Student: The target is a thioredoxin family protein from a Bacillota bacterium.

Target sequence: MEVLDISMYSFKEKILRSKGLVILSLYAKWYKPSKEQIDILKEISKEFDSISIYKIDYNSSKEIKDVLEIVSIPTLIFFKNGKEEFRITGSQTKKQIKLIISALKD

Starting antibody Fv: VH: EVQLVESGGGLIQPGGSLRLSCSASEFTFSSHLMTWVRQAPGKGLEWVSIILNPTFTDYADSVKGRFSISRDDSRNTLYLQMNSLRAEDTAVYYCARLRVRIVSGVITLSFDIWGQGTMVTVSS VL: QSALTQPPSASGSPGQSVTISCTGTRSDIEGGRLVSWYQQHPGKAPKLIISETSKRPSGVPARFSGSKSGNRASLTVSGLQTEDEADYYCSSYDSRDERIVFGTGTKVTVL

Predicted starting complex, target first:
Amino acid sequence: MEVLDISMYSFKEKILRSKGLVILSLYAKWYKPSKEQIDILKEISKEFDSISIYKIDYNSSKEIKDVLEIVSIPTLIFFKNGKEEFRITGSQTKKQIKLIISALKD
Amino acid sequence: EVQLVESGGGLIQPGGSLRLSCSASEFTFSSHLMTWVRQAPGKGLEWVSIILNPTFTDYADSVKGRFSISRDDSRNTLYLQMNSLRAEDTAVYYCARLRVRIVSGVITLSFDIWGQGTMVTVSS
Amino acid sequence: QSALTQPPSASGSPGQSVTISCTGTRSDIEGGRLVSWYQQHPGKAPKLIISETSKRPSGVPARFSGSKSGNRASLTVSGLQTEDEADYYCSSYDSRDERIVFGTGTKVTVL
């Protein structure tokens, strides 16, 4: 699967109706570490067929910051069956993300 | 009963090679991280290697470049290929199943199932 | 490189308590890093007795407990019994170096 852009509108639909594990990456077009985080997620998406991975531009909507309570980027948010299970701020390595996936697929 | 059984240990000369196997039963092997941990005679436990899949492997610095971990999920078997063996590699080698948890944003690992070990002796 | 230091030995009489420390070389445990504890009888494989610093797996006697204070994790064996004579190891994941670390080990003797 690819890492797809979503909007706040699509986020509600994709999160509320999702089945299984979903990863949401908060990024900014001008901020290199958040773009590098997305590149890592693209590699992970090729290794896991059962995981949906999305990205959302932190600056695309003021609603995003308030609804998701985002304090910094990059931020990864992990959802299972439409419910937030975990979030982590700052750049994460491929191994760290895979360990989180392993813990949440249990 | 969940079980891990190691095999393939023995006596080998320095510079030699051995391949260890670990057979798993009674759990979904393909969904678990697996590890090798060793213990030199009279010494403590030392982590050796970890695997989830071919693109998720890692090694202790002491064995990098000499040891290679792999798995065959169709046979429920974990492997450790040990090359360029040295005297300090002499140890009982355990395979272990790893459980990964996230607690308050912190990744924590535990070894919840262990095999009984196989002895590797590297001596002239 | 991260290390976990334990006392080399500890002892107690039956019915007493023994506490084993596990201290990181940095402030890693104080910073939220969690440890697991393993019991190993002579000639046997290690067995998990405490996970997540203080969580006891099913089947482990209640006399085993884990805690932390500052950069020190502790395993306490209360109501000491003869079968508790074993080696004990702590372990943790060092996310900074992406390495699994075992403590130096503690031999517990029941007098």

Tutor: All structures and binding effects here are computed, and none is measured.

Student: Numbering sequentially along the antibody's heavy chain (HC) and light chain (LC), what happens with HC L52M and HC V100I?

Tutor: The pair scores below the starting design, which remains the incumbent. HC L52, in CDR-H2, only grazes target F48, while HC V100, in CDR-H3, rests against target L99 and A103 on a helix. The variant cannot be placed reliably. Isoleucine may crowd that snug site, but either replacement could be responsible.

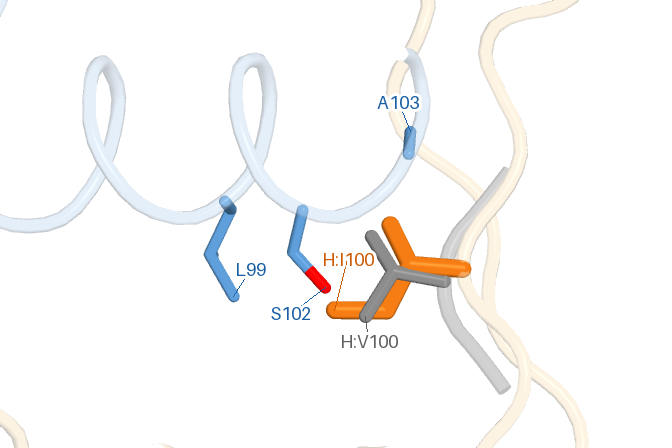
HC V100I near target L99, S102 and A103, with the old side chain gray, the new one orange and target residues blue. In every panel, a dashed line is a polar contact in that particular model; the text goes by what most predictions agree on, which may be fewer bonds.

Student: What about HC D112E with LC T53V?

Tutor: Predicted affinity is essentially unchanged, so neither is kept. These positions, in CDR-H3 and CDR-L2, make no lasting contact with the target before or after. Elsewhere, HC I102 gains packing against target L104, without an evident benefit.

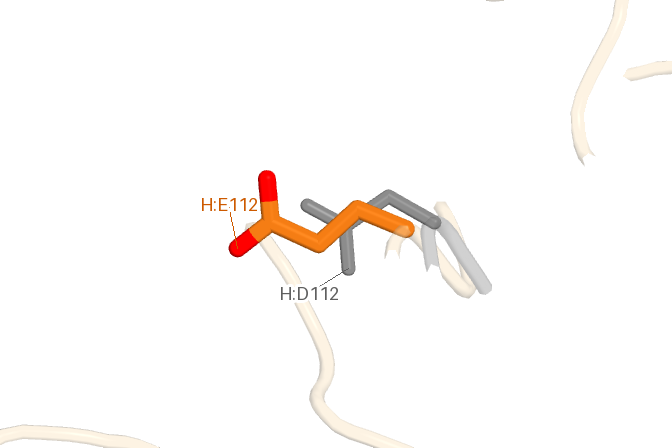
HC D112E, with no target residue close enough to draw.

Student: Suppose HC V100I comes with LC S95G.

Tutor: That is predicted to impair binding. LC S95, in CDR-L3, just brushes target Q96, and glycine could loosen its loop. Again no dependable pose emerges. Suspicion falls on the shared HC V100I and its fit against target L99 and A103, although it is not tested alone.

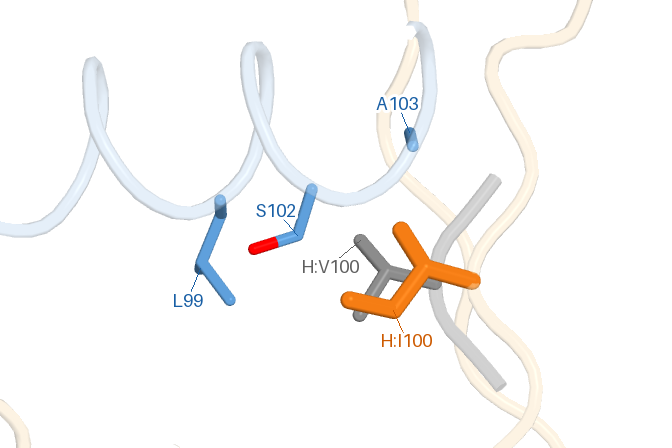
HC V100I beside target L99, S102 and A103.

Student: How do HC N53K and HC F56D fare?

Tutor: The modelled interaction gets weaker, and the binding position becomes uncertain. In CDR-H2, HC F56 lies against target K95, K98 and L99, while HC N53 skims target E47 and K98. Lysines have long hydrocarbon stems that a ring can cover, so aspartate may give up useful packing despite its complementary charge. The new lysine could also repel target K98.

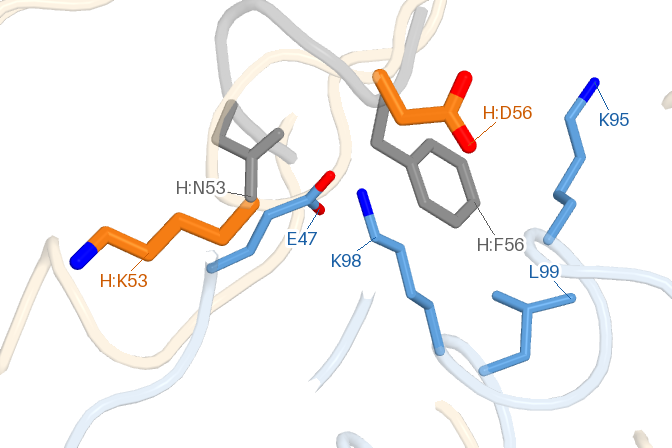
HC F56D and HC N53K with target E47, K95, K98 and L99.

Student: And HC G105F together with LC E98Y?

Tutor: Predicted affinity decreases. HC G105, in CDR-H3, sits at the fringe of target F86 and I88. LC E98, in CDR-L3, hydrogen-bonds to target T93 and leans on target K95. With no trustworthy pose for the variant, I can only suggest that the rings are too bulky or that the loop needs glycine's flexibility.

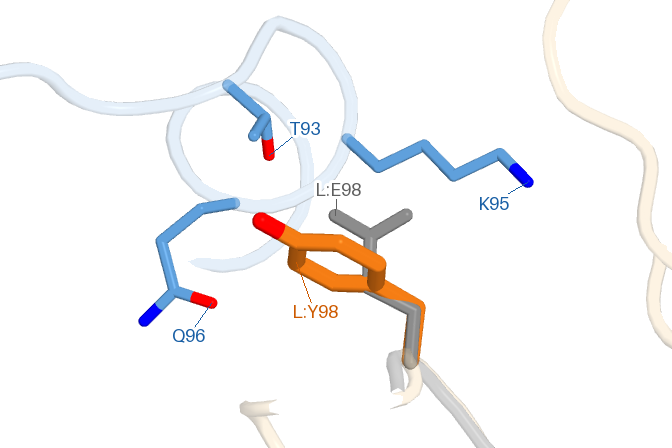
LC E98Y near target T93, K95 and Q96.

Student: What comes of HC L52K and HC T57L?

Tutor: They score about level with the incumbent and are not adopted. The original side chains hardly reach target F48 and K95, respectively, and the new ones hold no steady contact. LC E98 picks up packing on target T93. These peripheral CDR-H2 positions appear to tolerate quite different chemistry.

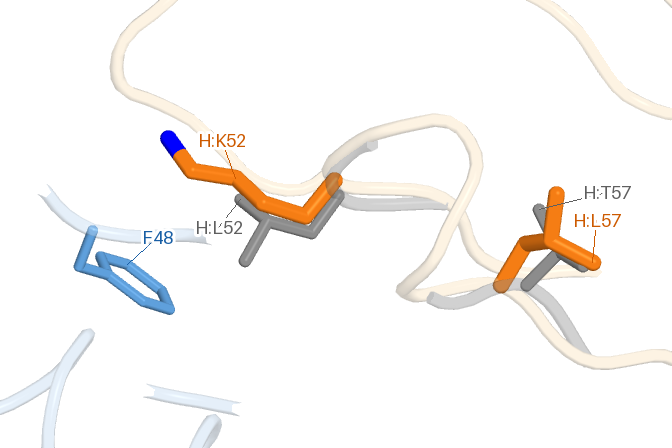
HC L52K and HC T57L, shown with target F48.

Student: Take HC L98E, HC I107V, LC L34S and LC T53V.

Tutor: This set scores below the incumbent. Only HC I107, in CDR-H3, has steady target contacts to begin with, against Q96, L99 and I100. The variant has no settled pose. Valine trims that packing, but making the leucines in CDR-H3 and CDR-L1 polar might instead disturb the loops' own support. The effects cannot be separated.

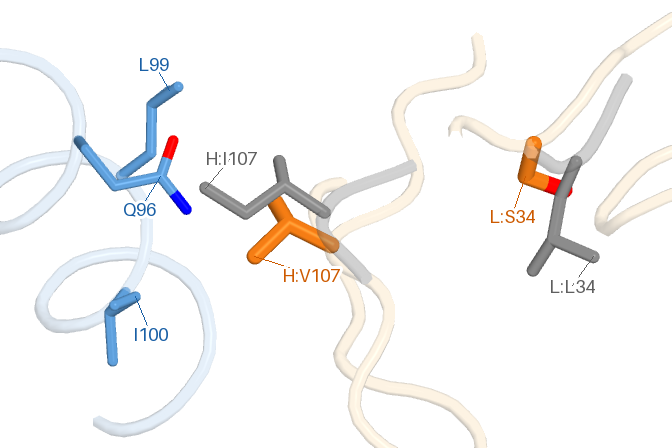
HC I107V and LC L34S, with target Q96, L99 and I100.

Student: What do HC F56I and HC T57Y do?

Tutor: The modelled interaction weakens, with no clear placement on the target. Isoleucine is hydrophobic but lacks the broad, flat face that HC F56 presents to target K95, K98 and L99. Shape may therefore matter, though tyrosine also adds bulk where HC T57 only brushes target K95.

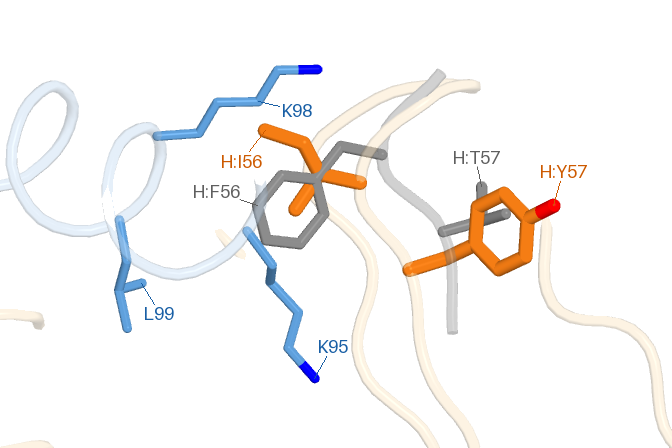
HC F56I and HC T57Y near target K95, K98 and L99.

Student: How about HC I102G plus HC I107D?

Tutor: Together they are predicted to impair binding. HC I102 nestles against target F86, on a strand, and target I100 and A103, on the helix. HC I107 covers neighboring target Q96, L99 and I100. Glycine removes a side chain and aspartate brings charge to a largely nonpolar patch, which plausibly explains why no convincing pose remains.

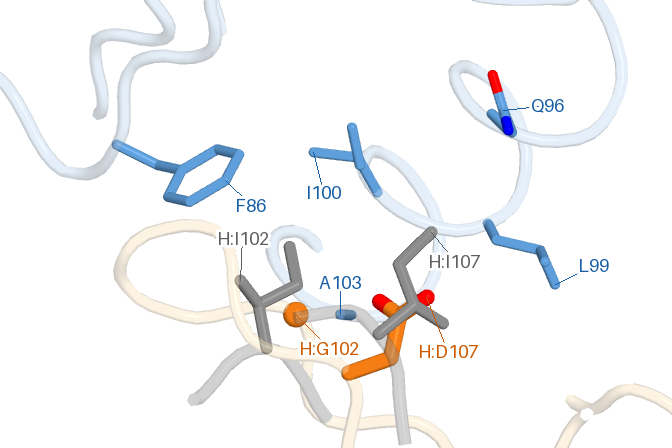
HC I107D and HC I102G laid onto the earlier design's pose, with target F86, Q96, L99, I100 and A103.

Student: Where do HC T55D and LC S95N land?

Tutor: They score below the incumbent. HC T55, in CDR-H2, hydrogen-bonds to target E47 and K98 and also packs against that glutamate. A threonine hydroxyl can both donate and accept, whereas aspartate only accepts and could repel target E47. That is an inference, since the variant's pose is unreliable and LC S95N also changes the edge near target Q96.

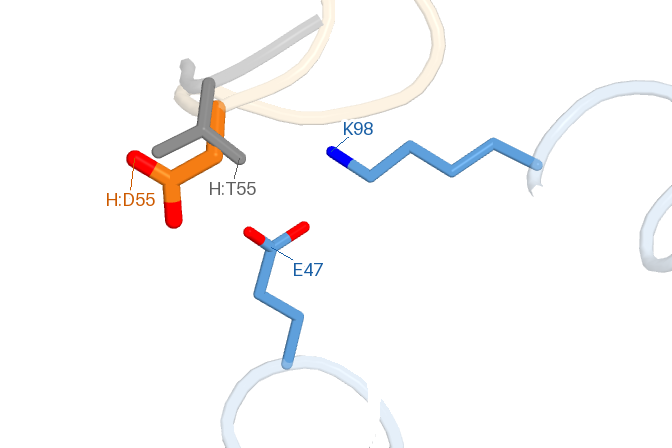
HC T55D with target E47 and K98.

Student: Consider HC L52N, HC N53L, HC T55S and LC S95A.

Tutor: Predicted affinity falls, and the complex is left poorly defined. Serine keeps the hydroxyl of HC T55 but loses its methyl group, while leucine at HC 53 cannot hydrogen-bond through its side chain to target E47 or K98. The other positions only graze target F48 and Q96. Disruption of CDR-H2 is plausible, with no single culprit.

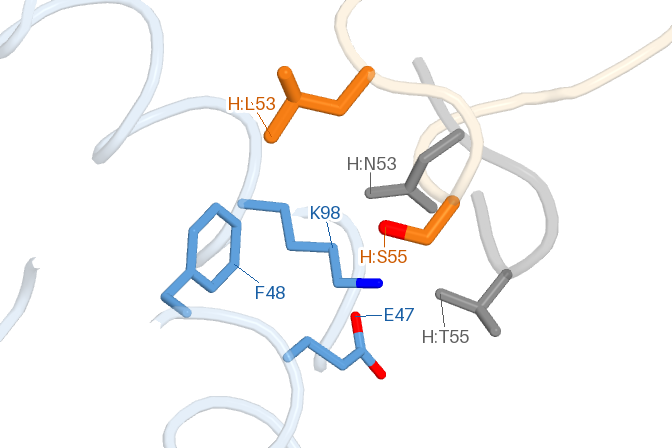
HC T55S and HC N53L near target E47, F48 and K98.

Student: What follows from HC F56Q with HC V100Y?

Tutor: The modelled interaction gets weaker. Both original residues press on target L99, from different loops. Glutamine trades a nonpolar ring for a flexible polar chain, and tyrosine may be too large beside target A103. No reliable pose is available to distinguish these explanations.

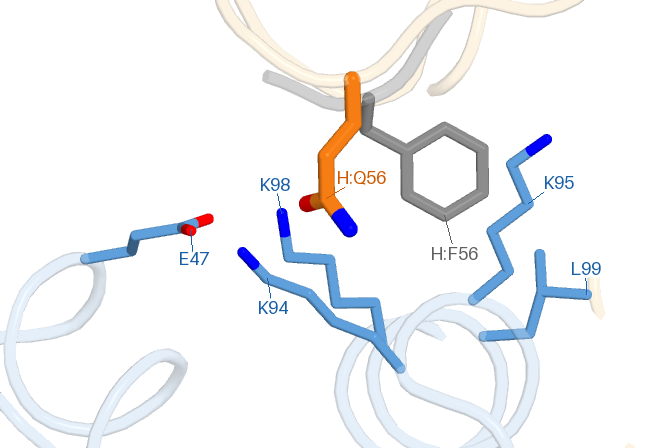
HC F56Q laid onto the earlier design's pose, with target E47, K94, K95, K98 and L99.

Student: And HC L52Y, HC T57V, LC S95K and LC E98P?

Tutor: Predicted affinity stays about the same, so the starting design holds its place. HC Y52 now packs against target S102, and LC K95 against target Q96, while HC V57 makes no steady contact. LC P98 gives up the hydrogen bond to target T93 but still rests on target K95 and bonds to it through the backbone. Meanwhile HC T55 loses its hydrogen bonds to target E47 and K98. Gains and losses may cancel, and glutamate seems dispensable at LC 98 in this combination.

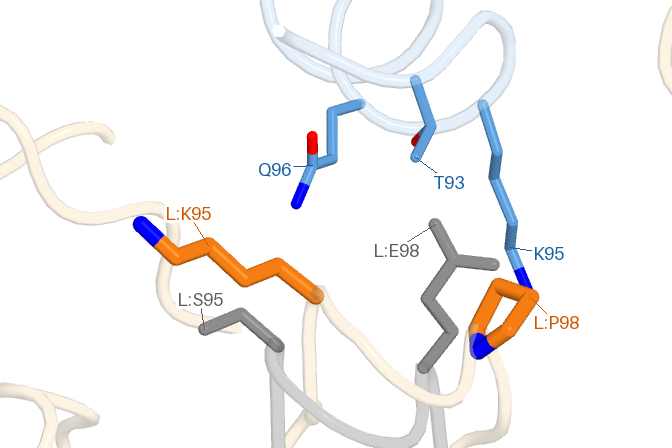
LC E98P and LC S95K with target T93, K95 and Q96.

Student: What happens with HC S31E and HC T57I?

Tutor: The pair scores above the incumbent and takes its place. HC S31, in CDR-H1, has no steady contact, and the glutamate only skims target S102. HC I57 brushes target K95 much as threonine does. The notable gain is elsewhere: HC R99, in CDR-H3, forms a salt bridge with target D106, in a loop. The effect may be indirect, and the contacts do not show which replacement causes it.

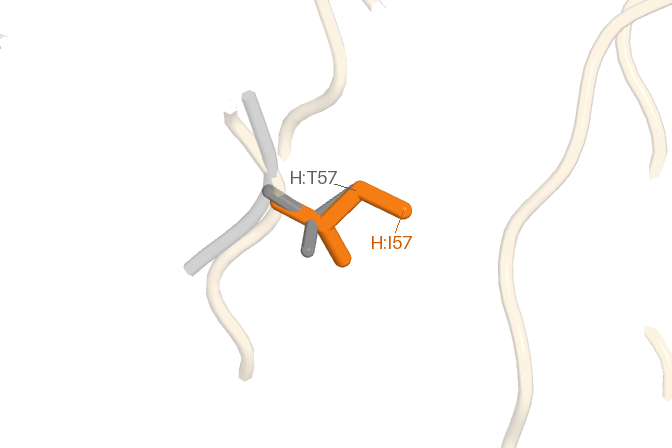
HC T57I, with no target residue near enough to be shown.

Student: On that background, what about HC F56Y and HC V100G?

Tutor: Predicted affinity decreases sharply, and no credible pose survives. In the new incumbent, HC V100 packs against target L99, S102 and A103, and glycine strips away that side chain. Tyrosine keeps the ring facing target K95, K98 and L99 but adds a hydroxyl. Losing valine seems the more drastic change, though tyrosine is not cleared.

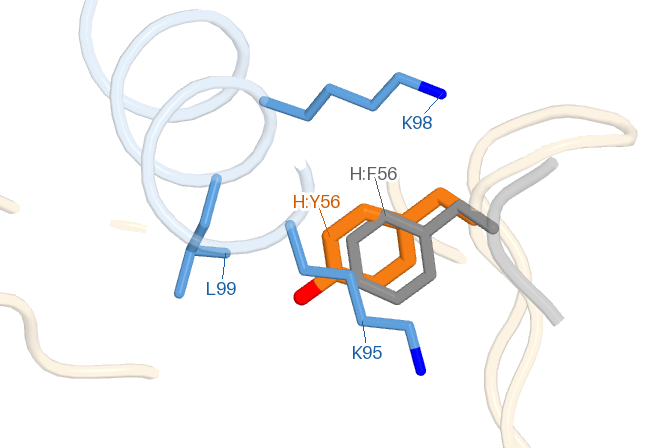
HC F56Y beside target K95, K98 and L99.

Student: How do HC L52I, HC F56Y, HC D58F and HC V100D compare?

Tutor: They score far below the incumbent, with the placement again unresolved. Phenylalanine at HC 58, in CDR-H2, cannot keep the salt bridge to target K95, and aspartate at HC 100 would put charge against target L99 and A103. HC L52, which now packs on target K98, changes shape, as does the ring at HC 56. Any of these could contribute.

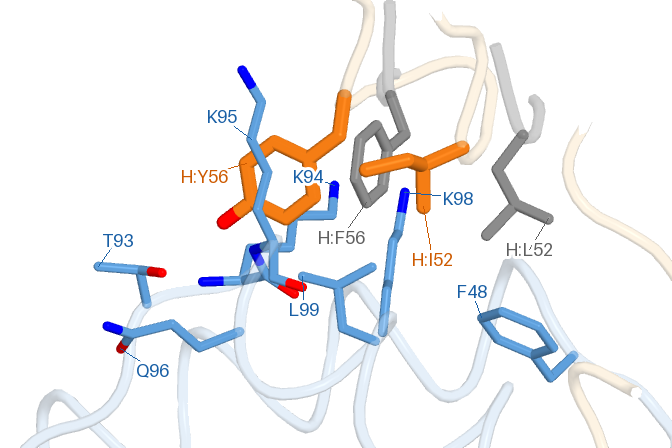
HC F56Y and HC L52I laid onto the earlier design's pose, with target F48 and the stretch T93, K94, K95, Q96, K98 and L99.

Student: What about HC N53D, HC I107V, LC V35I and LC D97N?

Tutor: The modelled interaction gets much stronger, and this becomes the incumbent. HC N53 hydrogen-bonds to target E47 and K98 in the previous incumbent; aspartate forms a salt bridge with K98, despite sitting near the like-charged E47. HC T55 gains a hydrogen bond to target K94. HC V107 keeps the packing on target L99, so valine is acceptable here, although it also appears in an earlier losing set. The LC positions, in CDR-L1 and CDR-L3, have no steady contact before or after. The salt bridge is an appealing explanation, but no replacement is isolated.

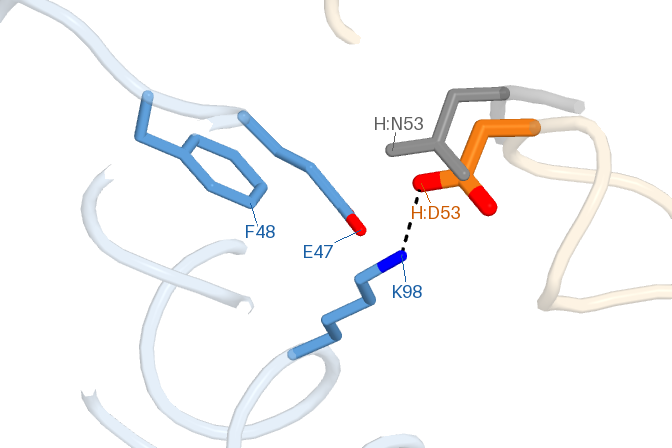
HC N53D with target E47, F48 and K98.

Student: Which design is best overall?

Tutor: That one, carrying HC S31E, N53D, T57I and I107V with LC V35I and D97N. It scores far above the start, and its predicted interface is moderately confident.

Final design: VH: EVQLVESGGGLIQPGGSLRLSCSASEFTFSEHLMTWVRQAPGKGLEWVSIILDPTFIDYADSVKGRFSISRDDSRNTLYLQMNSLRAEDTAVYYCARLRVRIVSGVVTLSFDIWGQGTMVTVSS VL: QSALTQPPSASGSPGQSVTISCTGTRSDIEGGRLISWYQQHPGKAPKLIISETSKRPSGVPARFSGSKSGNRASLTVSGLQTEDEADYYCSSYDSRNERIVFGTGTKVTVL

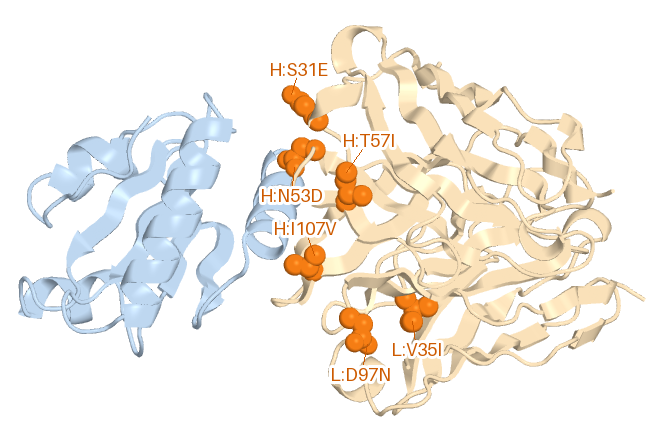
The whole final complex, with the target pale blue, the binder pale orange and side chains that differ from the start as orange spheres.

Student: So what does this target want from a binder?

Tutor: The predictions favor nonpolar cover for the helix around target L99, supplied by HC L33, F56, V100 and V107 and LC Y93, with HC I102 reaching target F86, I100, A103 and L104. Keep phenylalanine at HC 56, valine at HC 100, and branched aliphatic side chains at HC 102 and 107.

Around that core, they favor complementary polar groups: HC D53 for target K98, HC D58 and LC E98 for target K95, HC R99 for target D106, and the small hydroxyl-bearing HC T55 for target K94 and K98. HC 52 and 57 allow more variety.

They argue against putting charge or glycine in the nonpolar core, enlarging HC V100, or replacing HC F56 or T55. Because every replacement comes in combination, these are patterns across trials, with individual effects still uncertain.